In silico maturation of a nanobody against a bacterial OHCU decarboxylase

The target is 2-oxo-4-hydroxy-4-carboxy-5-ureidoimidazoline (OHCU) decarboxylase from Gammaproteobacteria, an enzyme of uric acid breakdown; the sequence used may be only one domain of it. The binder is a nanobody, a single antibody domain that reaches its target mainly through three loops, CDR1, CDR2 and CDR3.

Target sequence: MTLNELNALTPSQAYQYFEQACAAKNWVSQMVEARPYYSLARIETQAKLAWKACNNDDILEAFTAHPMIGDVDSLRAKFANTKAIASGEQSGTAQASEETLLALKKANEDYLKKHGFIFIICATGLSADTMLNALLARLPNSTDEEITIAAGEQLKITLLRLNKALTEEEKSE

Starting nanobody: QVQLQESGGGLVQAGGSLRLSCAASGSVSSDAYMGWYRQAPGKQREFVAISDIGSNVYAGSVKGRFTISRDNAKNTVYLQMNSLEPEDTAVYYCNVIQVSGAYWGQGTQVTVSA

Predicted complex (target, then binder):
Amino acid sequence: MTLNELNALTPSQAYQYFEQACAAKNWVSQMVEARPYYSLARIETQAKLAWKACNNDDILEAFTAHPMIGDVDSLRAKFANTKAIASGEQSGTAQASEETLLALKKANEDYLKKHGFIFIICATGLSADTMLNALLARLPNSTDEEITIAAGEQLKITLLRLNKALTEEEKSE
Amino acid sequence: QVQLQESGGGLVQAGGSLRLSCAASGSVSSDAYMGWYRQAPGKQREFVAISDIGSNVYAGSVKGRFTISRDNAKNTVYLQMNSLEPEDTAVYYCNVIQVSGAYWGQGTQVTVSA
């Protein structure tokens, strides 16, 4: 979608557009109201300002839009070929071990039980082993610490999604 | 409440071995995680190894060198550290994670000299 197309959307259509990047209604409404946008840098600046204005309830609302991957087959699909590409390990099966995937599934479930929201990390290109280590490093943190860390990770995810939603011409520095 | 007491830290030459122990007292559930984290000066605390029911998980930097084991009858977790490197120098913390919270020991210093 181009910036001109985004600026021309109805408020309802623009709401749906921004909701794909972040599900917090307060954030989405602020992004819609701040139109028009004439650069990616402007959108990113407004996304950060709107996120800073969100309270903890808004932040937790954003987390609900992320799918919790609840089975090993879905985790296997998520991590297919990521390690092979990143590491150059090319020999047949670059997929995570079954043990790693089972541990990741359980650790995600235990994180959710402990904190009341799913584990959030901006993780483009991470292996399953790296993801598991990151989760286990954060698992002992307090829920207040995790809300703060996860909010930072959500913003990174939001900015990546906004960048991907624009055409290459709109992404020029 | 859970209270944790680490032991077994010390000074060792590179290539050497140490065995850490951590005894837990109080209400430790059978499905609790028991494990080890470490913190080098000026760095964030990092995951080392964790024992869960039926499985053990290791950080990539210690796989093949460190072995975690657990004695549930004694509520005790062990870390056998082999082939120690200077980069393993840190304060090692025992940890229990369960629904009631995360519990930490006071830490034991491990120093690996070149």

The target site discussed here is mostly helical. E99, T100, A103, K106, A107, D110 and K114 contribute a mixture of charged, polar and small residues, while L132, N133, L136, A137 and L139 add a greasier stretch that runs into a loop at P140 and N141. Structures and binding changes alike came from a prediction model's view of the interface; nothing was tested at the bench. Binder residues are numbered straight along the chain, not by an antibody scheme. Each mutant was compared with the reference, meaning the best design up to that point. The starting nanobody was the first reference, and the model could not place it reliably on the target, so its contacts could not be named.

The first mutant carried Y33M in CDR1. Tyrosine offers an aromatic ring and a polar hydroxyl; methionine is flexible and nonpolar. What Y33 touched was unknown, for want of a dependable pose. The mutant scored below the reference, which was kept. No trustworthy placement emerged here either, so the contacts cannot explain the drop.

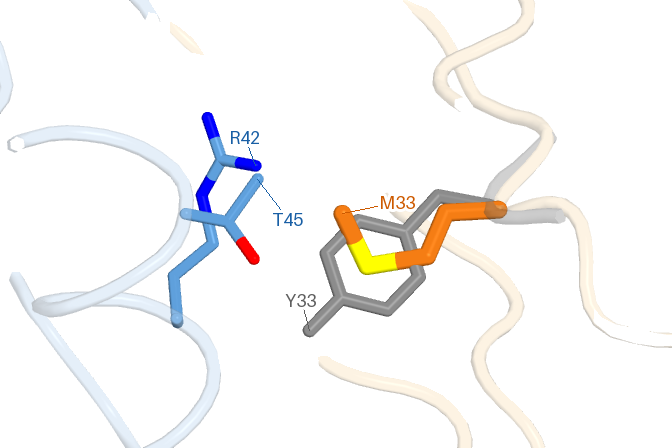
Y33M, with the old side chain in gray, the new one in orange and target residues R42 and T45 in blue; the old binder is laid onto the new pose. Only one of the repeated predictions is pictured each time, with dashes for its possible hydrogen bonds; the description keeps to bonds found in a majority of the models.

The second mutant combined Y33T, again in CDR1, with I97Y in CDR3. One substitution replaced an aromatic residue with a small polar one, and the other did nearly the reverse. Neither original residue had a contact that could be trusted. Computed binding went down, and the reference stayed. With the pose still unsettled and two changes made together, the loss cannot be assigned to either.

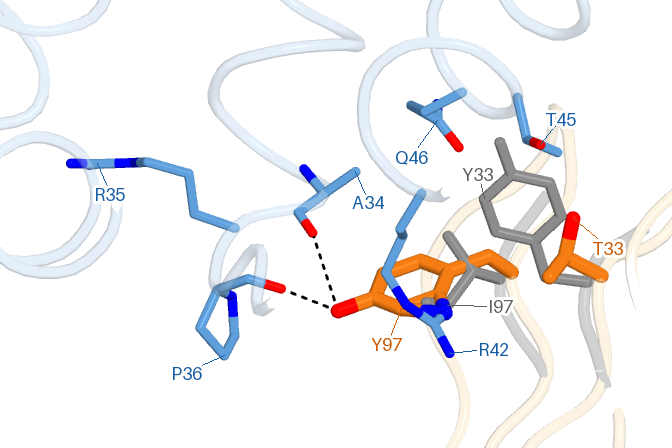
I97Y and Y33T near target residues A34, R35, P36, R42, T45 and Q46, with the old binder laid onto the new pose.

Next came Y33G, which removed the side chain altogether from a position whose role was still undefined. This was computed to be unfavorable, and the reference did not change. The model again gave no reliable contacts, so the structure offers no reason.

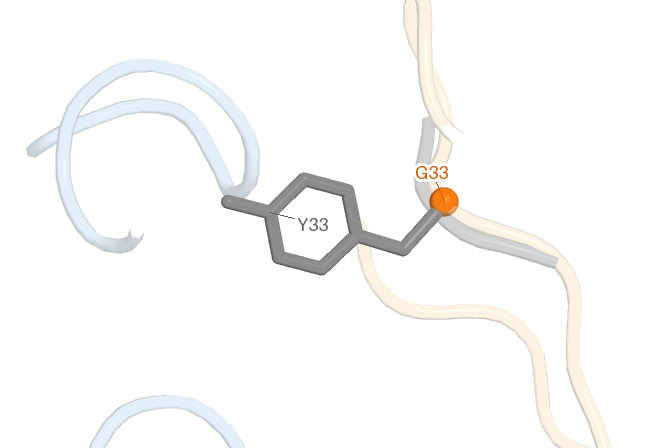
Y33G, with the old binder laid onto the new pose and no target residue close enough to be drawn.

The fourth mutant paired two CDR2 substitutions, I53T and V57I. The first exchanged a greasy side chain for a small polar one; the second lengthened a greasy side chain slightly. Neither residue's earlier contacts were known. The mutant scored above the reference and replaced it. A usable pose now appeared, with I57 against L132 and L136 of the target, while T53 had no lasting contact. The larger nonpolar side chain at 57 probably suits those leucines, but the pair was never separated, so I53T may have contributed too.

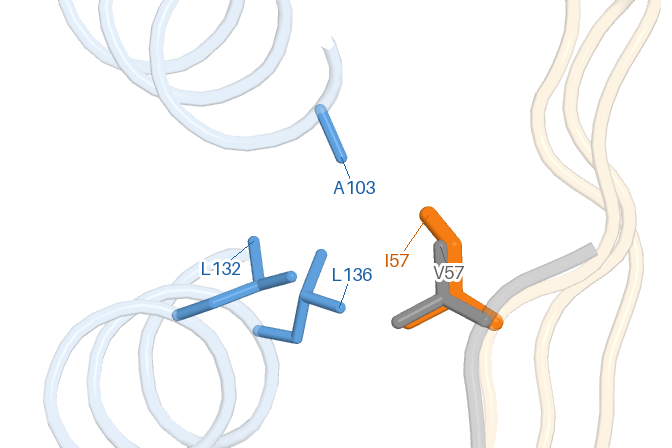
V57I beside target residues A103, L132 and L136.

D52I followed, also in CDR2. In the new reference, D52 lay against the target's K106 and formed a salt bridge with it, whereas isoleucine has no charge to offer. Computed binding was essentially level with the reference, which was retained. I52 still rested against K106, so contact with the nonpolar part of that lysine may have made up for the lost charge pairing.

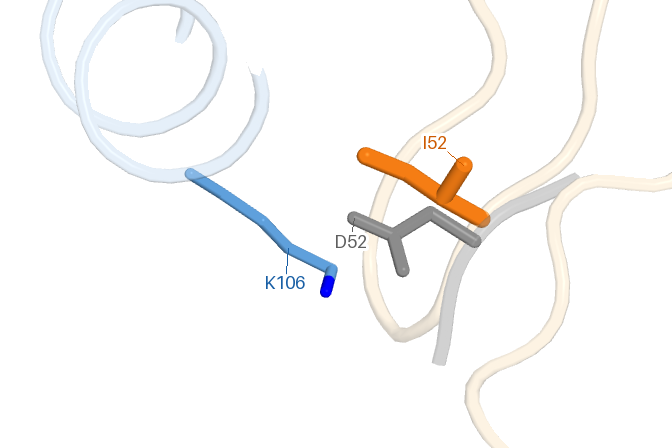
D52I beside target residue K106.

Another mutant joined D52L to A102K. D52 held the salt bridge with K106, and A102, in CDR3, sat against P140. The combination scored below the reference and was set aside. L52 touched A103 as well as K106, and K102 stayed near P140, but the whole pose moved. Y33 gained A107 and L136 while losing D110 and L139, I57 picked up E99, and Y37 lost its hydrogen bond to the backbone of L136. Those losses may outweigh the gains, though which substitution caused them is unresolved.

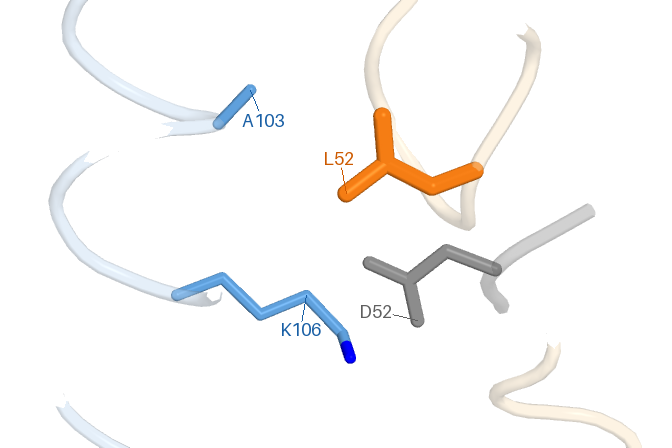
D52L beside target residues A103 and K106.

D31S and Y33H were then tried together in CDR1. D31 had no steady contact, but Y33 hydrogen-bonded to D110 and lay against D110 and L139. The mutant fell far below the reference, which remained in place. The model no longer gave a dependable pose. Histidine is a smaller, differently shaped ring without tyrosine's hydroxyl, which may be part of the reason, but D31S was not tested alone.

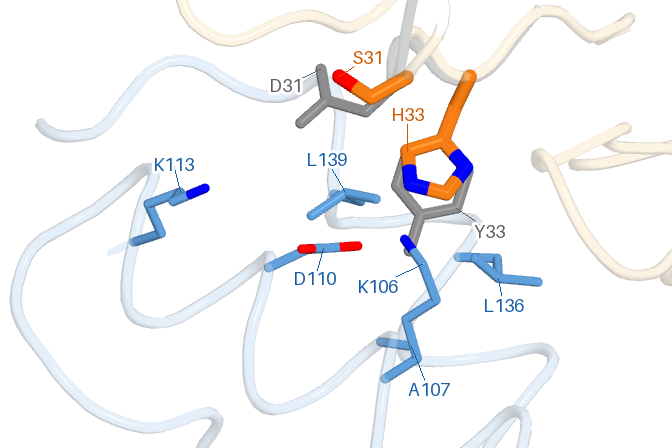
Y33H and D31S near target residues K106, A107, D110, K113, L136 and L139, with the mutant laid onto the earlier pose.

The next substitution, I50L in CDR2, looked modest: two greasy side chains of equal size that branch differently. I50 made only a glancing contact with L136. Even so, computed binding dropped sharply, and the reference was kept. The reliable pose was lost, and so slight a contact does not explain a loss of that size.

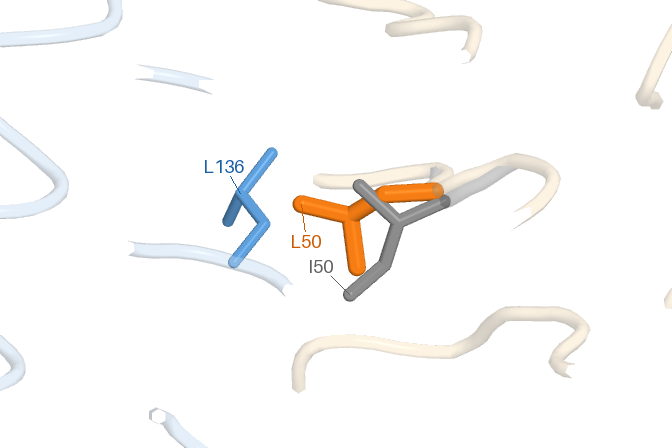
I50L near target residue L136, with the mutant laid onto the earlier pose.

Y33K and D52W came as a pair. Y33 was bonded to D110 and touching L139, while D52 was paired with K106. Lysine brought a positive charge in place of an aromatic ring, and tryptophan a large ring system in place of a negative charge. The pair was computed to be strongly unfavorable, and the reference stood. No dependable contacts remained. Placing a lysine near K106 while removing the acid that paired with it may have unbalanced the charges, but the two effects cannot be separated.

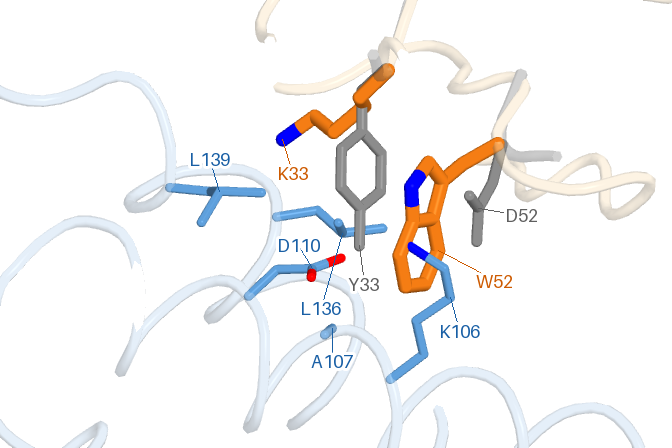
Y33K and D52W near target residues K106, A107, D110, L136 and L139, with the mutant laid onto the earlier pose.

A102Y put a large aromatic side chain where tiny A102 had been resting against P140. The mutant scored far below the reference, so alanine was kept. The pose became unreliable. The likeliest reading is that there is little spare room beside P140.

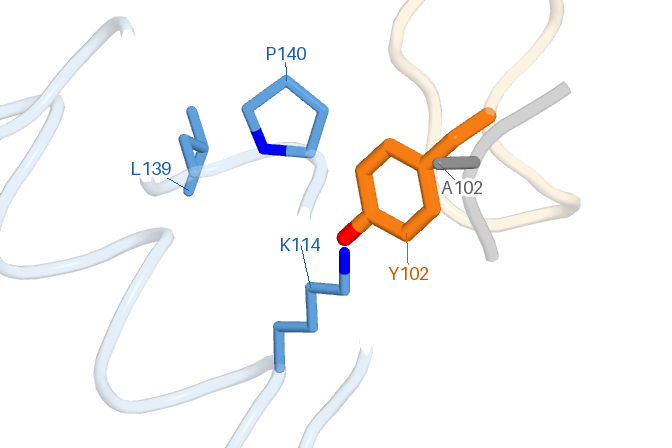
A102Y near target residues K114, L139 and P140.

At the same CDR3 position, A102R was tested together with V28I in CDR1. V28 had no steady contact, and A102 still sat by P140. Computed binding again went down by a wide margin, leaving the reference as it was. The pose could not be trusted. Arginine's bulk, and its positive charge close to K114, may have been unwelcome, although V28I was part of the same mutant.

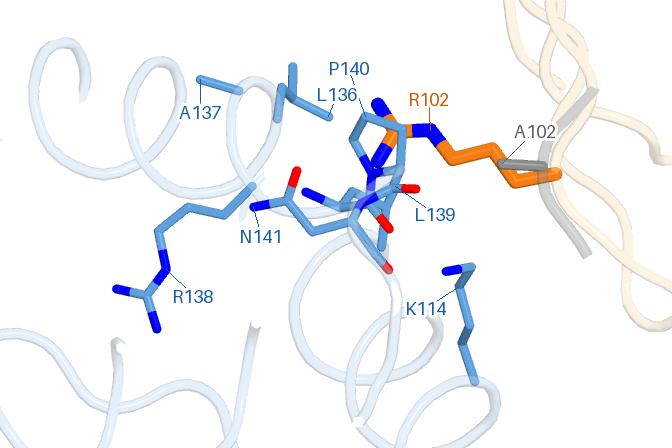
A102R near target residues K114, L136, A137, R138, L139, P140 and N141, with the mutant laid onto the earlier pose.

The next mutant returned to CDR2 with I57F, exchanging a branched greasy side chain for an aromatic one. I57 had been lying against L132 and L136. The mutant scored above the reference and became the new one. F57 kept both leucines and added A103, and I50 now made firmer contact with L136. A broader nonpolar surface at 57 probably accounts for the predicted gain, since this substitution was made alone.

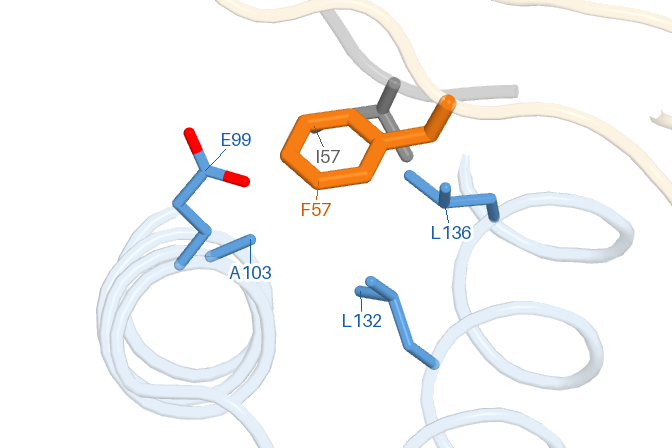
I57F beside target residues E99, A103, L132 and L136.

D52E and Y58Q were combined next, both in CDR2. D52 had its salt bridge with K106, and glutamate keeps the negative charge on a longer side chain. Y58 only grazed N133. The outcome was far below the reference, which carried on unchanged. With the pose no longer dependable, the cause is unclear; keeping the charge was not enough to rescue this pair.

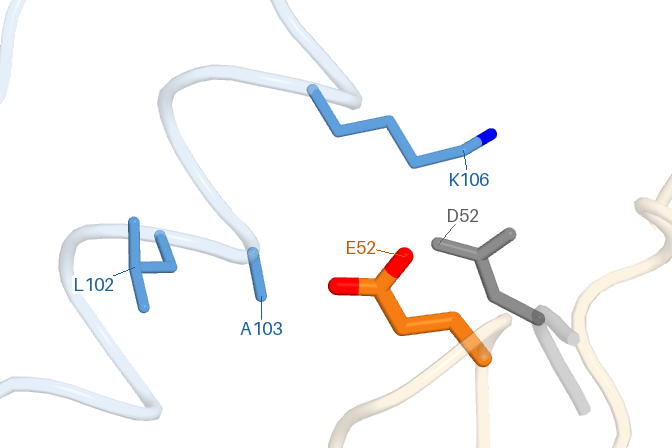
D52E near target residues L102, A103 and K106.

Y58W then changed position 58 alone, swapping one large aromatic side chain for another. Y58 had no more than a passing contact with N133. The mutant came out about even with the reference, so Y58 stayed. W58 touched N133 just as lightly, which fits a position at the margin of the interface.

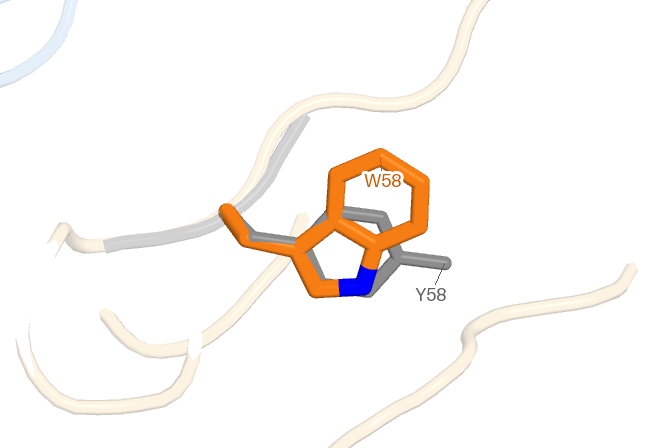
Y58W, with no target residue close enough to be drawn.

Y33D and D52Q were introduced together. In the current reference, Y33 hydrogen-bonded to both K106 and D110 and lay against D110 and L139, while D52 was paired with K106. Computed binding fell steeply, and the reference was kept. The contacts could no longer be relied on. An aspartate facing D110 would probably be repelled, but the loss of charge at 52 came in the same mutant.

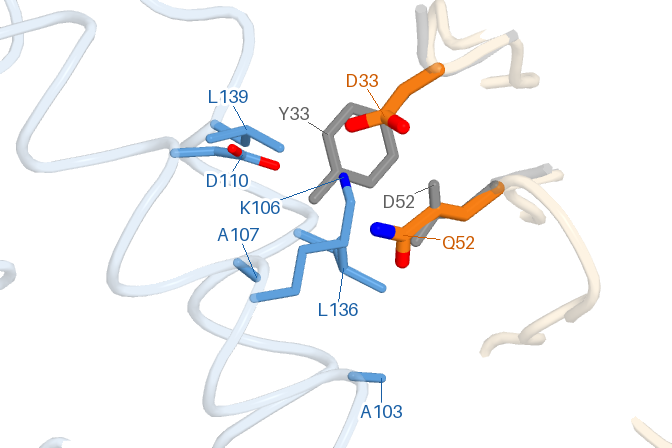
Y33D and D52Q near target residues A103, K106, A107, D110, L136 and L139, with the mutant laid onto the earlier pose.

Y33A asked the question more simply, by trimming tyrosine to a methyl group and removing both its ring and its hydroxyl. The contacts at stake were again K106, D110 and L139. This substitution was computed to be heavily unfavorable, and Y33 remained. The dependable pose disappeared, as might be expected if this side chain helps to hold the complex together.

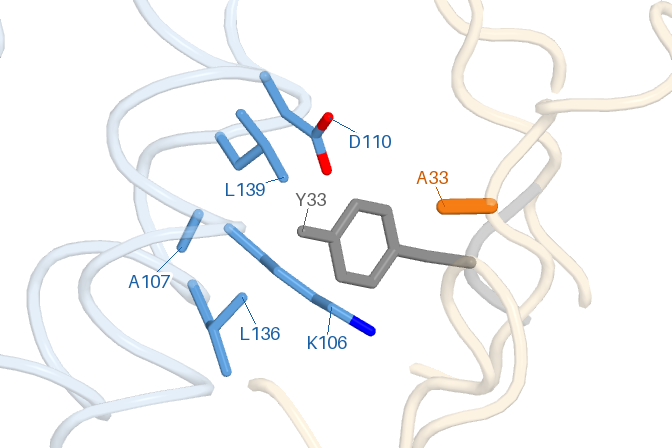
Y33A near target residues K106, A107, D110, L136 and L139.

Y33F was subtler still, keeping the ring and removing only the hydroxyl that could bond with K106 and D110. It too scored far below the reference, which did not change. No reliable pose survived. The ring alone was evidently insufficient in the model, and the lost hydrogen bonding is the likely reason.

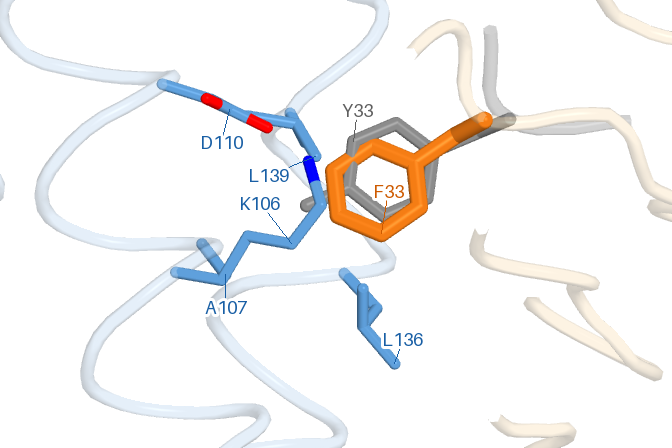
Y33F near target residues K106, A107, D110, L136 and L139.

D52F replaced the acid that paired with K106 by a nonpolar aromatic side chain. Computed binding went up, and the mutant became the reference. F52 stayed against K106 and also reached A103 and L136. Nearby, T53 now met K106, and S55 hydrogen-bonded to E99, while Y33 gave up its bond to K106. The added nonpolar contact probably more than repaid the lost salt bridge.

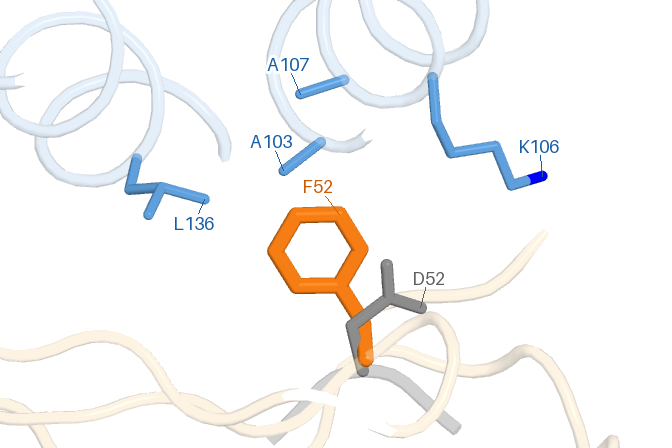
D52F beside target residues A103, K106, A107 and L136.

This last mutant was the best design overall, predicted to bind far better than the starting nanobody. It differs from the start by D52F, I53T and V57F, all in CDR2.

Final nanobody: QVQLQESGGGLVQAGGSLRLSCAASGSVSSDAYMGWYRQAPGKQREFVAISFTGSNFYAGSVKGRFTISRDNAKNTVYLQMNSLEPEDTAVYYCNVIQVSGAYWGQGTQVTVSA

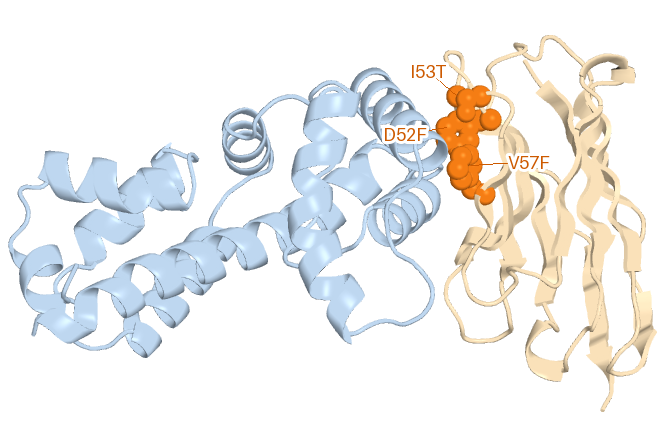
The whole final complex, with the target in pale blue, the binder in pale orange and the side chains that differ from the start as orange spheres.

For this target, the predictions favor a CDR2 that presents nonpolar, preferably aromatic, side chains to the helices. Position 57 improved with phenylalanine over isoleucine, and in the final model F57 meets E99, A103 and L132. Position 52 can do without its acid: isoleucine was neutral and phenylalanine better, whereas leucine, tryptophan, glutamate and glutamine were tried only alongside other changes and remain unsettled. I53T is also unproven on its own.

Y33 is best left as tyrosine. Every replacement lowered the prediction, and the alanine and phenylalanine mutants suggest that both ring and hydroxyl matter, with D110 as the lasting hydrogen-bonding partner. I50 should stay too, though the reason is obscure. At 102, small alanine beside P140 is favored; tyrosine failed there alone, and lysine and arginine failed in combinations. Position 58 tolerated tryptophan and seems peripheral.

The rest of the modelled interface is worth preserving: Y37 bonds to the backbone of L136, R45 bonds to N141, F47 covers L136 and A137, I97 sits against L139 and P140, and W104 meets P140. The predictions therefore favor broad nonpolar contact from CDR2, a tyrosine hydroxyl near D110, and no added bulk beside P140.